# Side-chain swaps in a nanobody against an actinomycete acyltransferase

The target is an Actinomycetes protein, or one domain of it, classed under sortase and related acyltransferases.

Target sequence: MYVHPDARGRGIARALLEALIDSTEAAGIWTIQSGVFPENTASLALHRGLGFREIGLRERIGRHRGTWRDVVLIERRSRTVGRDA

Starting nanobody, numbered sequentially along the chain: QVQLQESGGGLVQPGGSLRLSCAASGLTSSYLAMGWFRQAPGKEREFVAMIVFSSDVIDYADSVKGRFTISRDNGKNTVYLQMDSLKPEDTAVYYCAAVRARIRGSLYAGLDESWGQGTQVTVSS

Modelled complex:
Amino acid sequence: MYVHPDARGRGIARALLEALIDSTEAAGIWTIQSGVFPENTASLALHRGLGFREIGLRERIGRHRGTWRDVVLIERRSRTVGRDA
Amino acid sequence: QVQLQESGGGLVQPGGSLRLSCAASGLTSSYLAMGWFRQAPGKEREFVAMIVFSSDVIDYADSVKGRFTISRDNGKNTVYLQMDSLKPEDTAVYYCAAVRARIRGSLYAGLDESWGQGTQVTVSS
Repeated sequence: MYVHPDARGRGIARALLEALIDSTEAAGIWTIQSGVFPENTASLALHRGLGFREIGLRERIGRHRGTWRDVVLIERRSRTVGRDA
Repeated sequence: QVQLQESGGGLVQPGGSLRLSCAASGLTSSYLAMGWFRQAPGKEREFVAMIVFSSDVIDYADSVKGRFTISRDNGKNTVYLQMDSLKPEDTAVYYCAAVRARIRGSLYAGLDESWGQGTQVTVSS
């Protein structure tokens, strides 16, 4: 699954992703998974800077404008939720 | 479901000021931000300003920096856009937007945007 809006100003995109991370941790969600097109290097860099890691490339997993597209699956594991004491 | 009601639009001379308000109802904890977009005749809707609730991070379009100020009231779920030094090119319908995290079970599935009906701002020379 890939999902992230990318049409806004660059500072707001980072702030929204940070807010998402905070919201999911407050709700007890211990991992976030998302997909990014491989050529969207700005998005990959932004996510990597906020603790996401690349899990793998999913070949031709989705369609975009009539074309089958590869998607990089990325994941962020919470550092606070979903841990043993 | 969030409902957004804009107000405060109108006709103003260049150099003048207006203050837009957006009252939100149904704003649950899954909403991350609110802001303003505008659409001039014959143009695409464009970003103006946004405030992220958890961090109070604010961003503005370059064309309005230093002239417009976004703010949020305490506990009333209302966002404002103070527009100063208005120019004819600021003429547009201004839309309030709210951004929500879409979650399916335990997975994040993206962001949703909800929009108000818009309020007209006209800056007449």

All structures and binding effects described here are computed predictions, not experimental measurements.

## Trial 1: L32P/S106D

With L32P in CDR1 and S106D in CDR3, the nanobody is expected to be a weaker binder than the starting design. Originally, its L32 rests against A19 and L20 on a target helix, while its S106 grazes target I29. The variant cannot be placed reliably, so its contacts are unknown. Proline restricts the backbone and aspartate adds a charge, and either could be responsible. The starting sequence remains the working design.

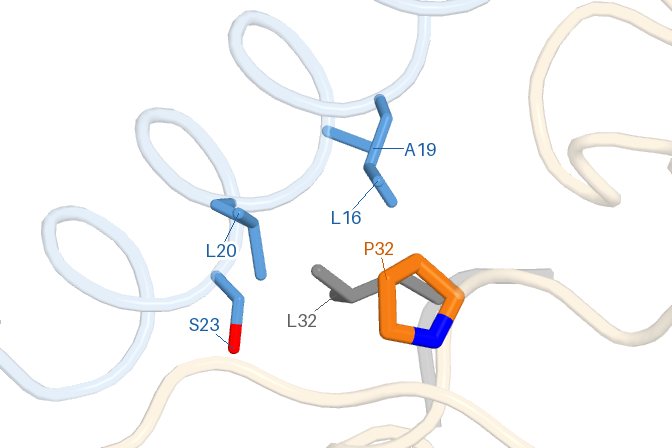
L32P near target L16, A19, L20 and S23, with the old side chain in gray, the new one in orange and target residues in blue. In every panel, a dashed line is a polar contact in that particular model; the text goes by what most predictions agree on, which may be fewer bonds.

## Trial 2: L111F

The CDR3 swap L111F is expected to give a stronger binder. The leucine has no lasting contact with the target, whereas the phenylalanine reaches target L16 and L20. Its larger, flat ring probably covers a nonpolar stretch of helix that leucine leaves open. F111 joins the working design.

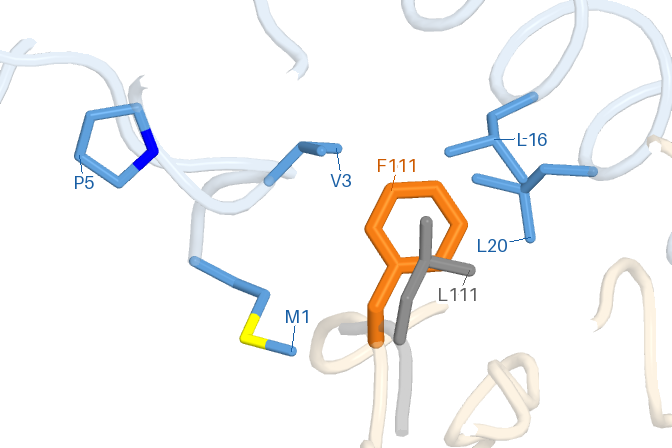
L111F with target M1, V3, P5, L16 and L20.

## Trial 3: G105S

After G105S in CDR3, the nanobody is expected to be an equally strong binder. Glycine and serine both just brush target I29. Nearby, nanobody L107 gains a backbone hydrogen bond with target Q33, while nanobody Y108 loses contact with target L20. These changes may offset each other, and the swap is not kept.

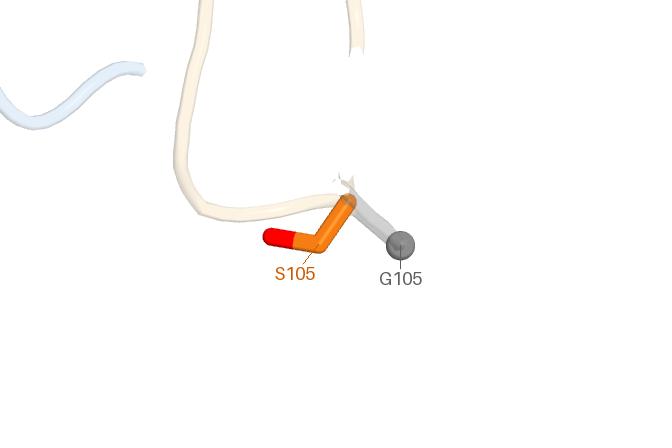
G105S, with no target residue near enough to be drawn.

## Trial 4: A101Y/G110I

Pairing A101Y with G110I, both in CDR3, leaves expected binding about the same. The alanine only skims target L20, but the tyrosine lies along target L20, S23 and T24 and hydrogen-bonds to S23. Nanobody position 110 makes no consistent contact as either residue.

The pose also shifts: nanobody L107 forms a backbone hydrogen bond with target Q33, and nanobody Y108 leaves target L20. One swap could be masking the other, but this trial cannot separate them. Neither is carried forward.

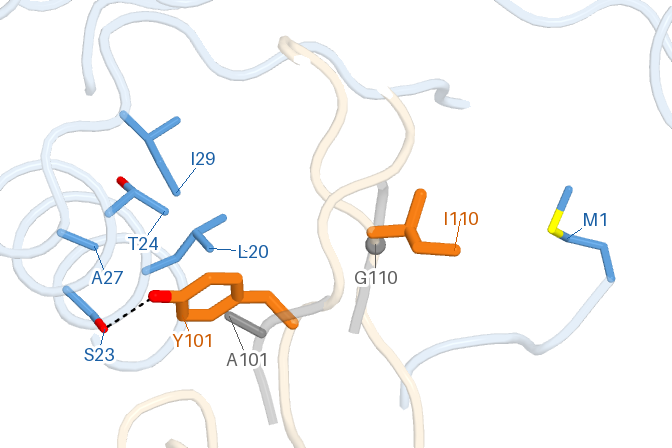
A101Y/G110I with target M1, L20, S23, T24, A27 and I29.

## Trial 5: D59Y

D59Y in CDR2 is expected to make neither a stronger nor a weaker binder. The aspartate sits against target I12. The tyrosine spreads over target G11, I12 and A15 and hydrogen-bonds to the G11 backbone, and nanobody framework residue F47 also meets target I12.

However, nanobody V52 loses target I12 and A15, and nanobody V57 loses target A15. The bulky ring seems to take over surface that its neighbors already covered. The working design keeps D59.

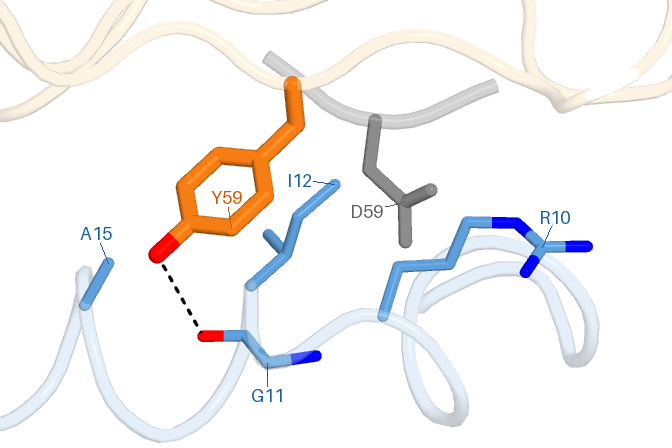
D59Y with target R10, G11, I12 and A15.

## Trial 6: V57T/A101Y

A stronger binder is expected from V57T in CDR2 combined with A101Y in CDR3. Threonine, similar in shape to valine, preserves the contact with target A15. Tyrosine again replaces alanine's glancing contact with a broad one across target L20, S23 and T24, now hydrogen-bonding to both the side chain and the backbone of S23. Nanobody S29 gains a backbone hydrogen bond to target S23 as well.

Tyrosine suits this mixed surface, offering a ring for the leucine and a hydroxyl for the serine. Still, the gain belongs to the pair, since neither swap is made alone. Both enter the working design.

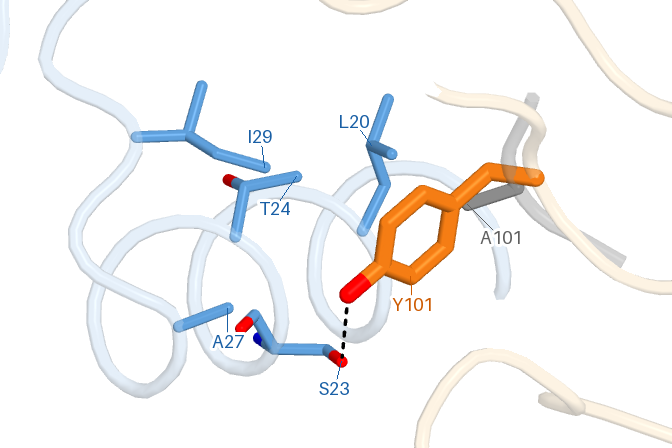
A101Y with target L20, S23, T24, A27 and I29.

## Trial 7: Y101L

Y101L is expected to yield a weaker binder. Leucine still covers target L20, S23 and T24, but its side chain cannot hydrogen-bond, and the tyrosine's bonds to S23 disappear. Nanobody S29 loses its bond to that serine too, and nanobody Y108 parts from target L20 and I32. A new contact between nanobody L107 and target T31 apparently does not compensate. Nonpolar coverage alone seems insufficient here, so Y101 stays.

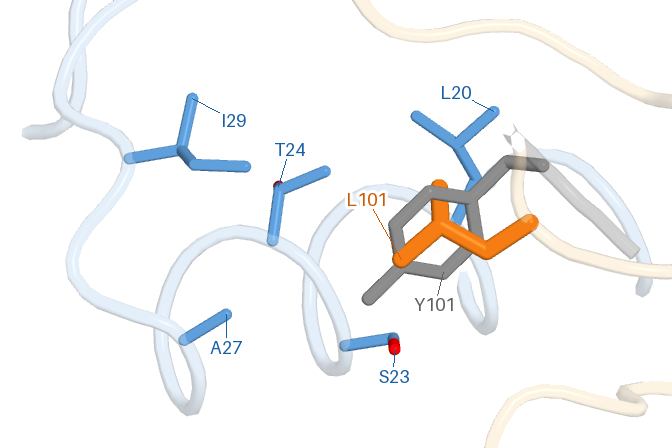
Y101L with target L20, S23, T24, A27 and I29.

## Trial 8: Y101V

With Y101V, the nanobody is likewise expected to be a weaker binder. The short valine reaches only target L20, giving up the tyrosine's contacts with target S23 and T24. The bond from nanobody S29 to target S23 goes too, while nanobody L107 picks up target T31. Valine appears to lack both the reach and the polar tip this site favors, and it is not adopted.

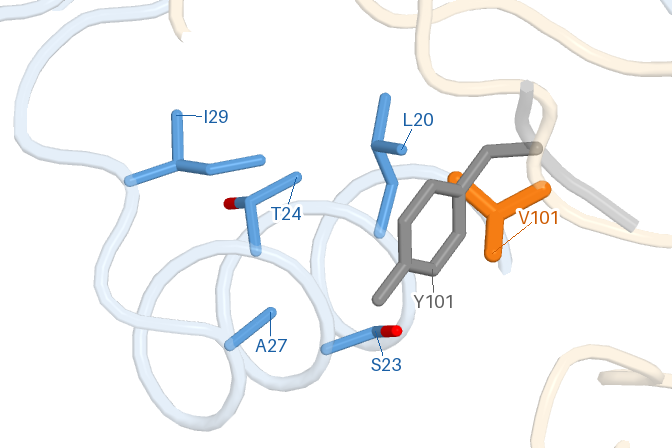
Y101V with target L20, S23, T24, A27 and I29.

## Trial 9: Y101L/F111L

The double swap Y101L/F111L is expected to produce a much weaker binder. In the working design, Y101 spans target L20, S23 and T24, and F111 now lies against target M1 and L20. With both rings gone, no dependable pose emerges. The drop exceeds that for Y101L alone, suggesting that F111 contributes in its own right. Both aromatic residues are retained.

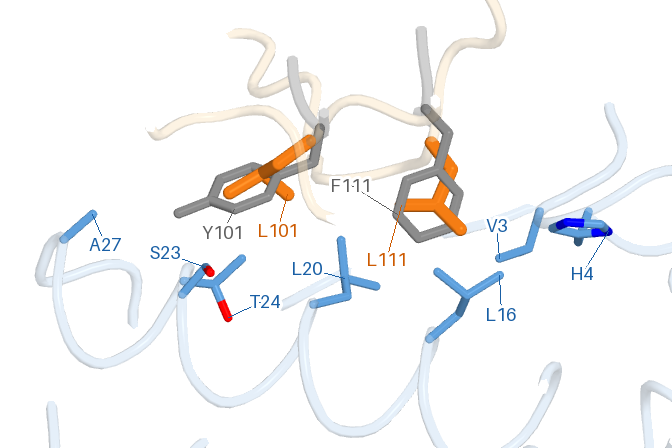
Y101L/F111L with target V3, H4, L16, L20, S23, T24 and A27.

## Trial 10: S106Q

No real change in binding is expected from S106Q in CDR3. The serine lightly touches target I29 and W30, and the longer glutamine makes similarly faint contact with target T31. Neither polar side chain seems to add much grip, and the working design is unchanged.

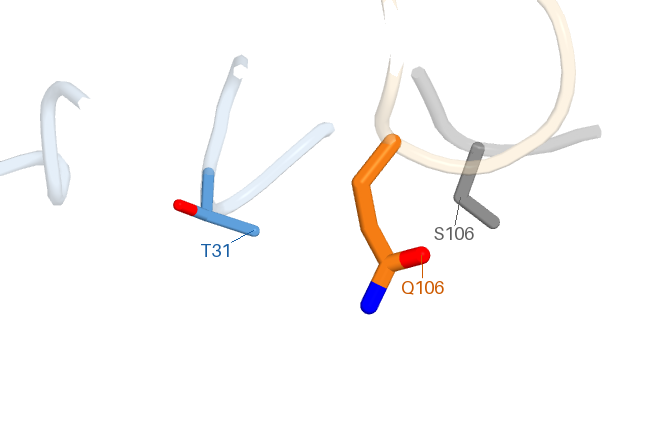
S106Q near target T31, with the old binder laid onto the new pose.

## Trial 11: S30N

The nanobody carrying S30N in CDR1 is expected to be a stronger binder. The serine makes no regular contact with the target, and the asparagine only grazes target S23. Elsewhere, nanobody F111 gains contact with target Y2. These small changes do not clearly explain the gain, although a subtle adjustment of the loops is possible. N30 becomes part of the working design.

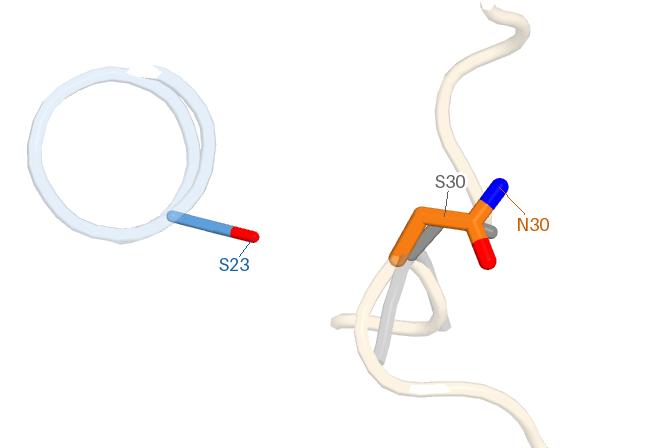
S30N beside target S23.

## Trial 12: Y101M

A much weaker binder is expected with Y101M. Methionine is long enough to lie along target L20, S23 and T24, but it does not reproduce the hydrogen bonds to S23. Nanobody Y108 also loses target L20, while nanobody F111 gains target L16.

Like leucine and valine, methionine lacks tyrosine's ring and hydroxyl, so either feature or both may matter. The contacts do not show why this drop is so large. Y101 remains.

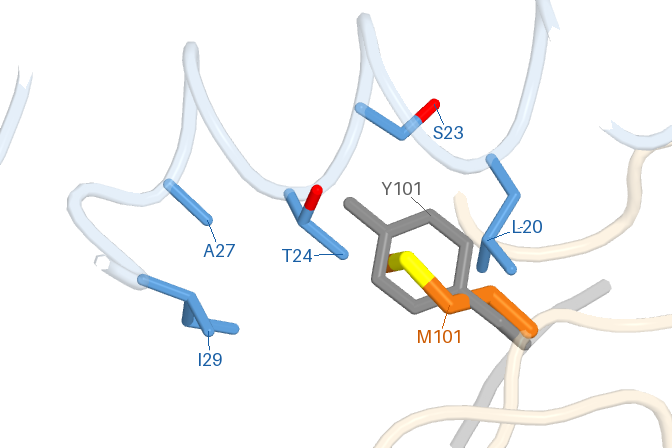
Y101M with target L20, S23, T24, A27 and I29.

## Trial 13: R102V/Y108T

Together, the CDR3 swaps R102V and Y108T are expected to make a much weaker binder. The arginine's faint contact with target M1 vanishes. Where the tyrosine presses against target L20 and I32, threonine merely skims target T31, I32 and Q33. Nanobody Y101 also loses its bond to the backbone of target S23.

Nanobody E44 gains a salt bridge with target R65, and nanobody F111 meets target L16 and L17, evidently without making up the loss. This trial alone cannot divide the blame, and both swaps are dropped.

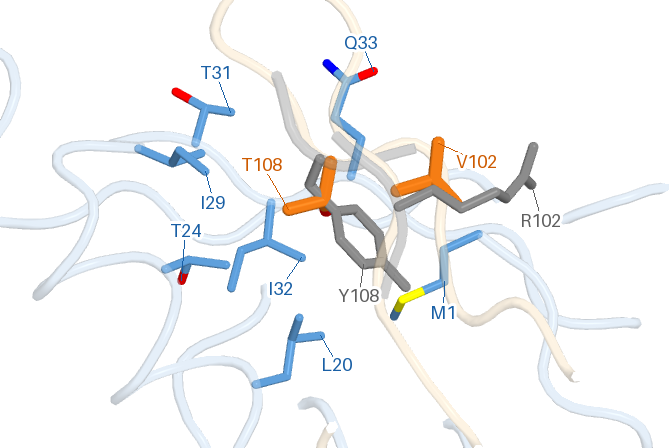
R102V/Y108T with target M1, L20, T24, I29, T31, I32 and Q33.

## Trial 14: L107G

L107G in CDR3 is expected to result in a weaker binder. The leucine leans on target W30, whereas glycine, with no side chain, forms backbone hydrogen bonds with target W30 and T31. Nanobody L32 gains target L16, and nanobody E44 pairs with target R65.

Meanwhile, nanobody Y101 loses a hydrogen bond to target S23, and nanobody Y108 loses target L20 and I32. Glycine's flexibility may unsettle the loop that positions both tyrosines. The working design keeps L107.

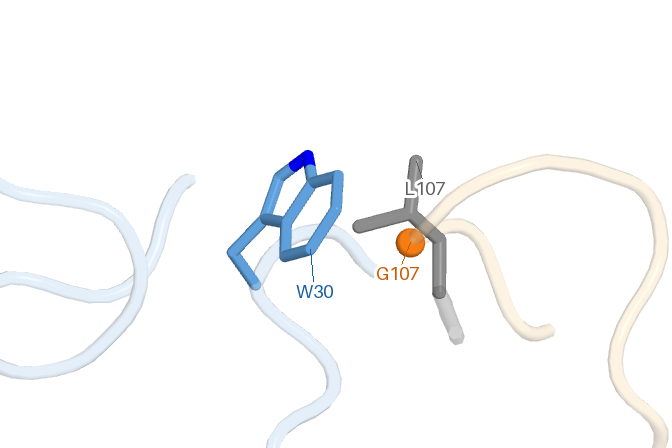
L107G near target W30, with the old binder laid onto the new pose.

## Trial 15: Y108T

On its own, Y108T is expected to give a weaker binder. Threonine keeps contact with target I32 and makes backbone hydrogen bonds with target T31 and Q33, but no longer reaches target L20. Nanobody L107 moves from target W30 to T31, nanobody F111 gains target L16, and nanobody E44 again forms a salt bridge with target R65.

The tyrosine ring, spanning the target's helix and strand, seems worth more than these additions, so it stays. The steeper fall in trial 13 suggests that R102V adds a cost, at least alongside Y108T.

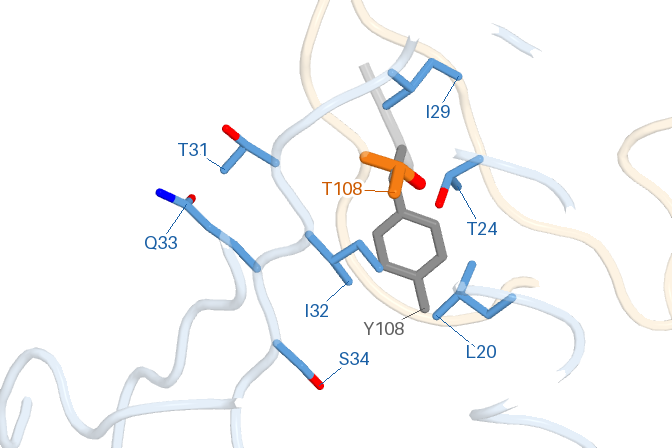
Y108T with target L20, T24, I29, T31, I32, Q33 and S34.

## Trial 16: S106P

With S106P, the nanobody is expected to be a much weaker binder. Proline settles against target W30, which serine only brushes, but nanobody L107 loses its own contact with that tryptophan. Because glutamine is tolerated here, the likelier cause is proline's constraint on the CDR3 backbone rather than the loss of serine's hydroxyl. The swap is not kept.

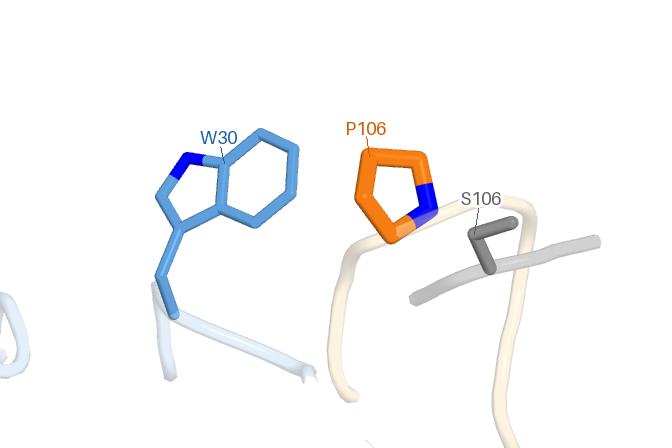
S106P beside target W30.

## Trial 17: F111M

F111M is expected to leave a weaker binder. Phenylalanine touches target Y2 and L20, while methionine holds only Y2. Nanobody L107 also loses target W30. As with the original leucine, a nonaromatic side chain fails to engage target L20, which suggests that the broad ring fits this space better. F111 stays.

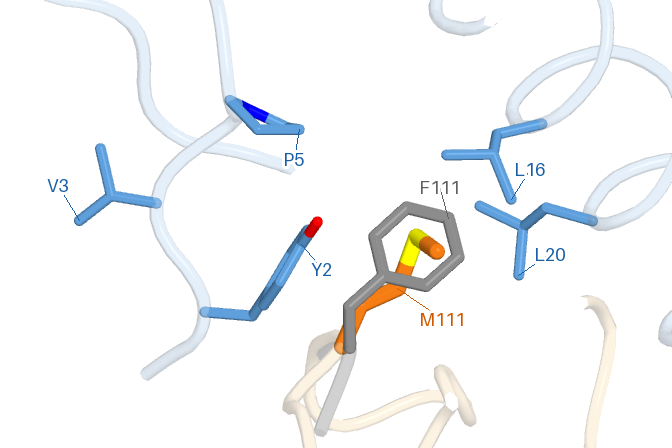
F111M with target Y2, V3, P5, L16 and L20.

## The final design

The best design is the one from trial 11, carrying S30N/V57T/A101Y/L111F. It is expected to be a much stronger binder than the starting nanobody, and its interface is predicted with moderate confidence.

Final sequence: QVQLQESGGGLVQPGGSLRLSCAASGLTSNYLAMGWFRQAPGKEREFVAMIVFSSDTIDYADSVKGRFTISRDNGKNTVYLQMDSLKPEDTAVYYCAAVRYRIRGSLYAGFDESWGQGTQVTVSS

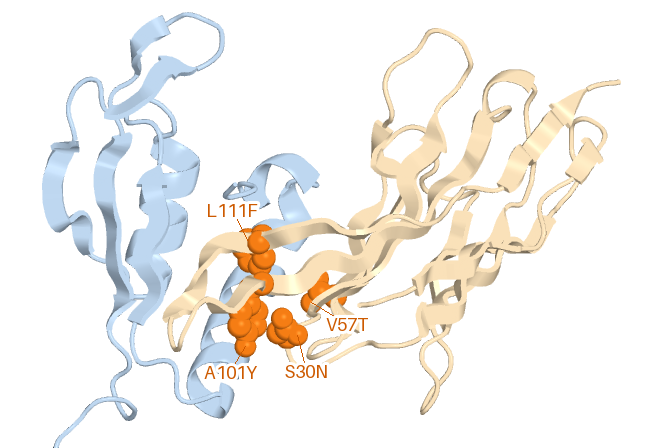
The final complex, with the target in pale blue, the nanobody in pale orange and the side chains that differ from the start as orange spheres.

## What the predictions favor against this target

The predictions favor aromatic CDR3 side chains gathered around target L20. Nanobody position 101 does best with tyrosine, which covers the helix and hydrogen-bonds to target S23. Position 108 prefers tyrosine to threonine, linking target L20 and I32, and position 111 prefers phenylalanine to leucine or methionine. Leucine at 107, against target W30, fares better than glycine. Asparagine is favored over serine at nanobody position 30, for unclear reasons.

Around this core, nanobody L32 covers target A19 and L20, and nanobody M50, V52, T57 and D59 together cover target I12, A15 and L16. Nanobody I103 meets target I29, while nanobody F47 and E113 engage target R8, the latter through a salt bridge. Most of these residues are not tested individually.

The models argue against aliphatic replacements for the CDR3 rings, proline at nanobody position 106 and glycine at 107. They also caution against valuing every new contact: extra bulk at nanobody position 59, or added backbone hydrogen bonds along the target strand, brings no predicted gain when existing contacts are lost in exchange.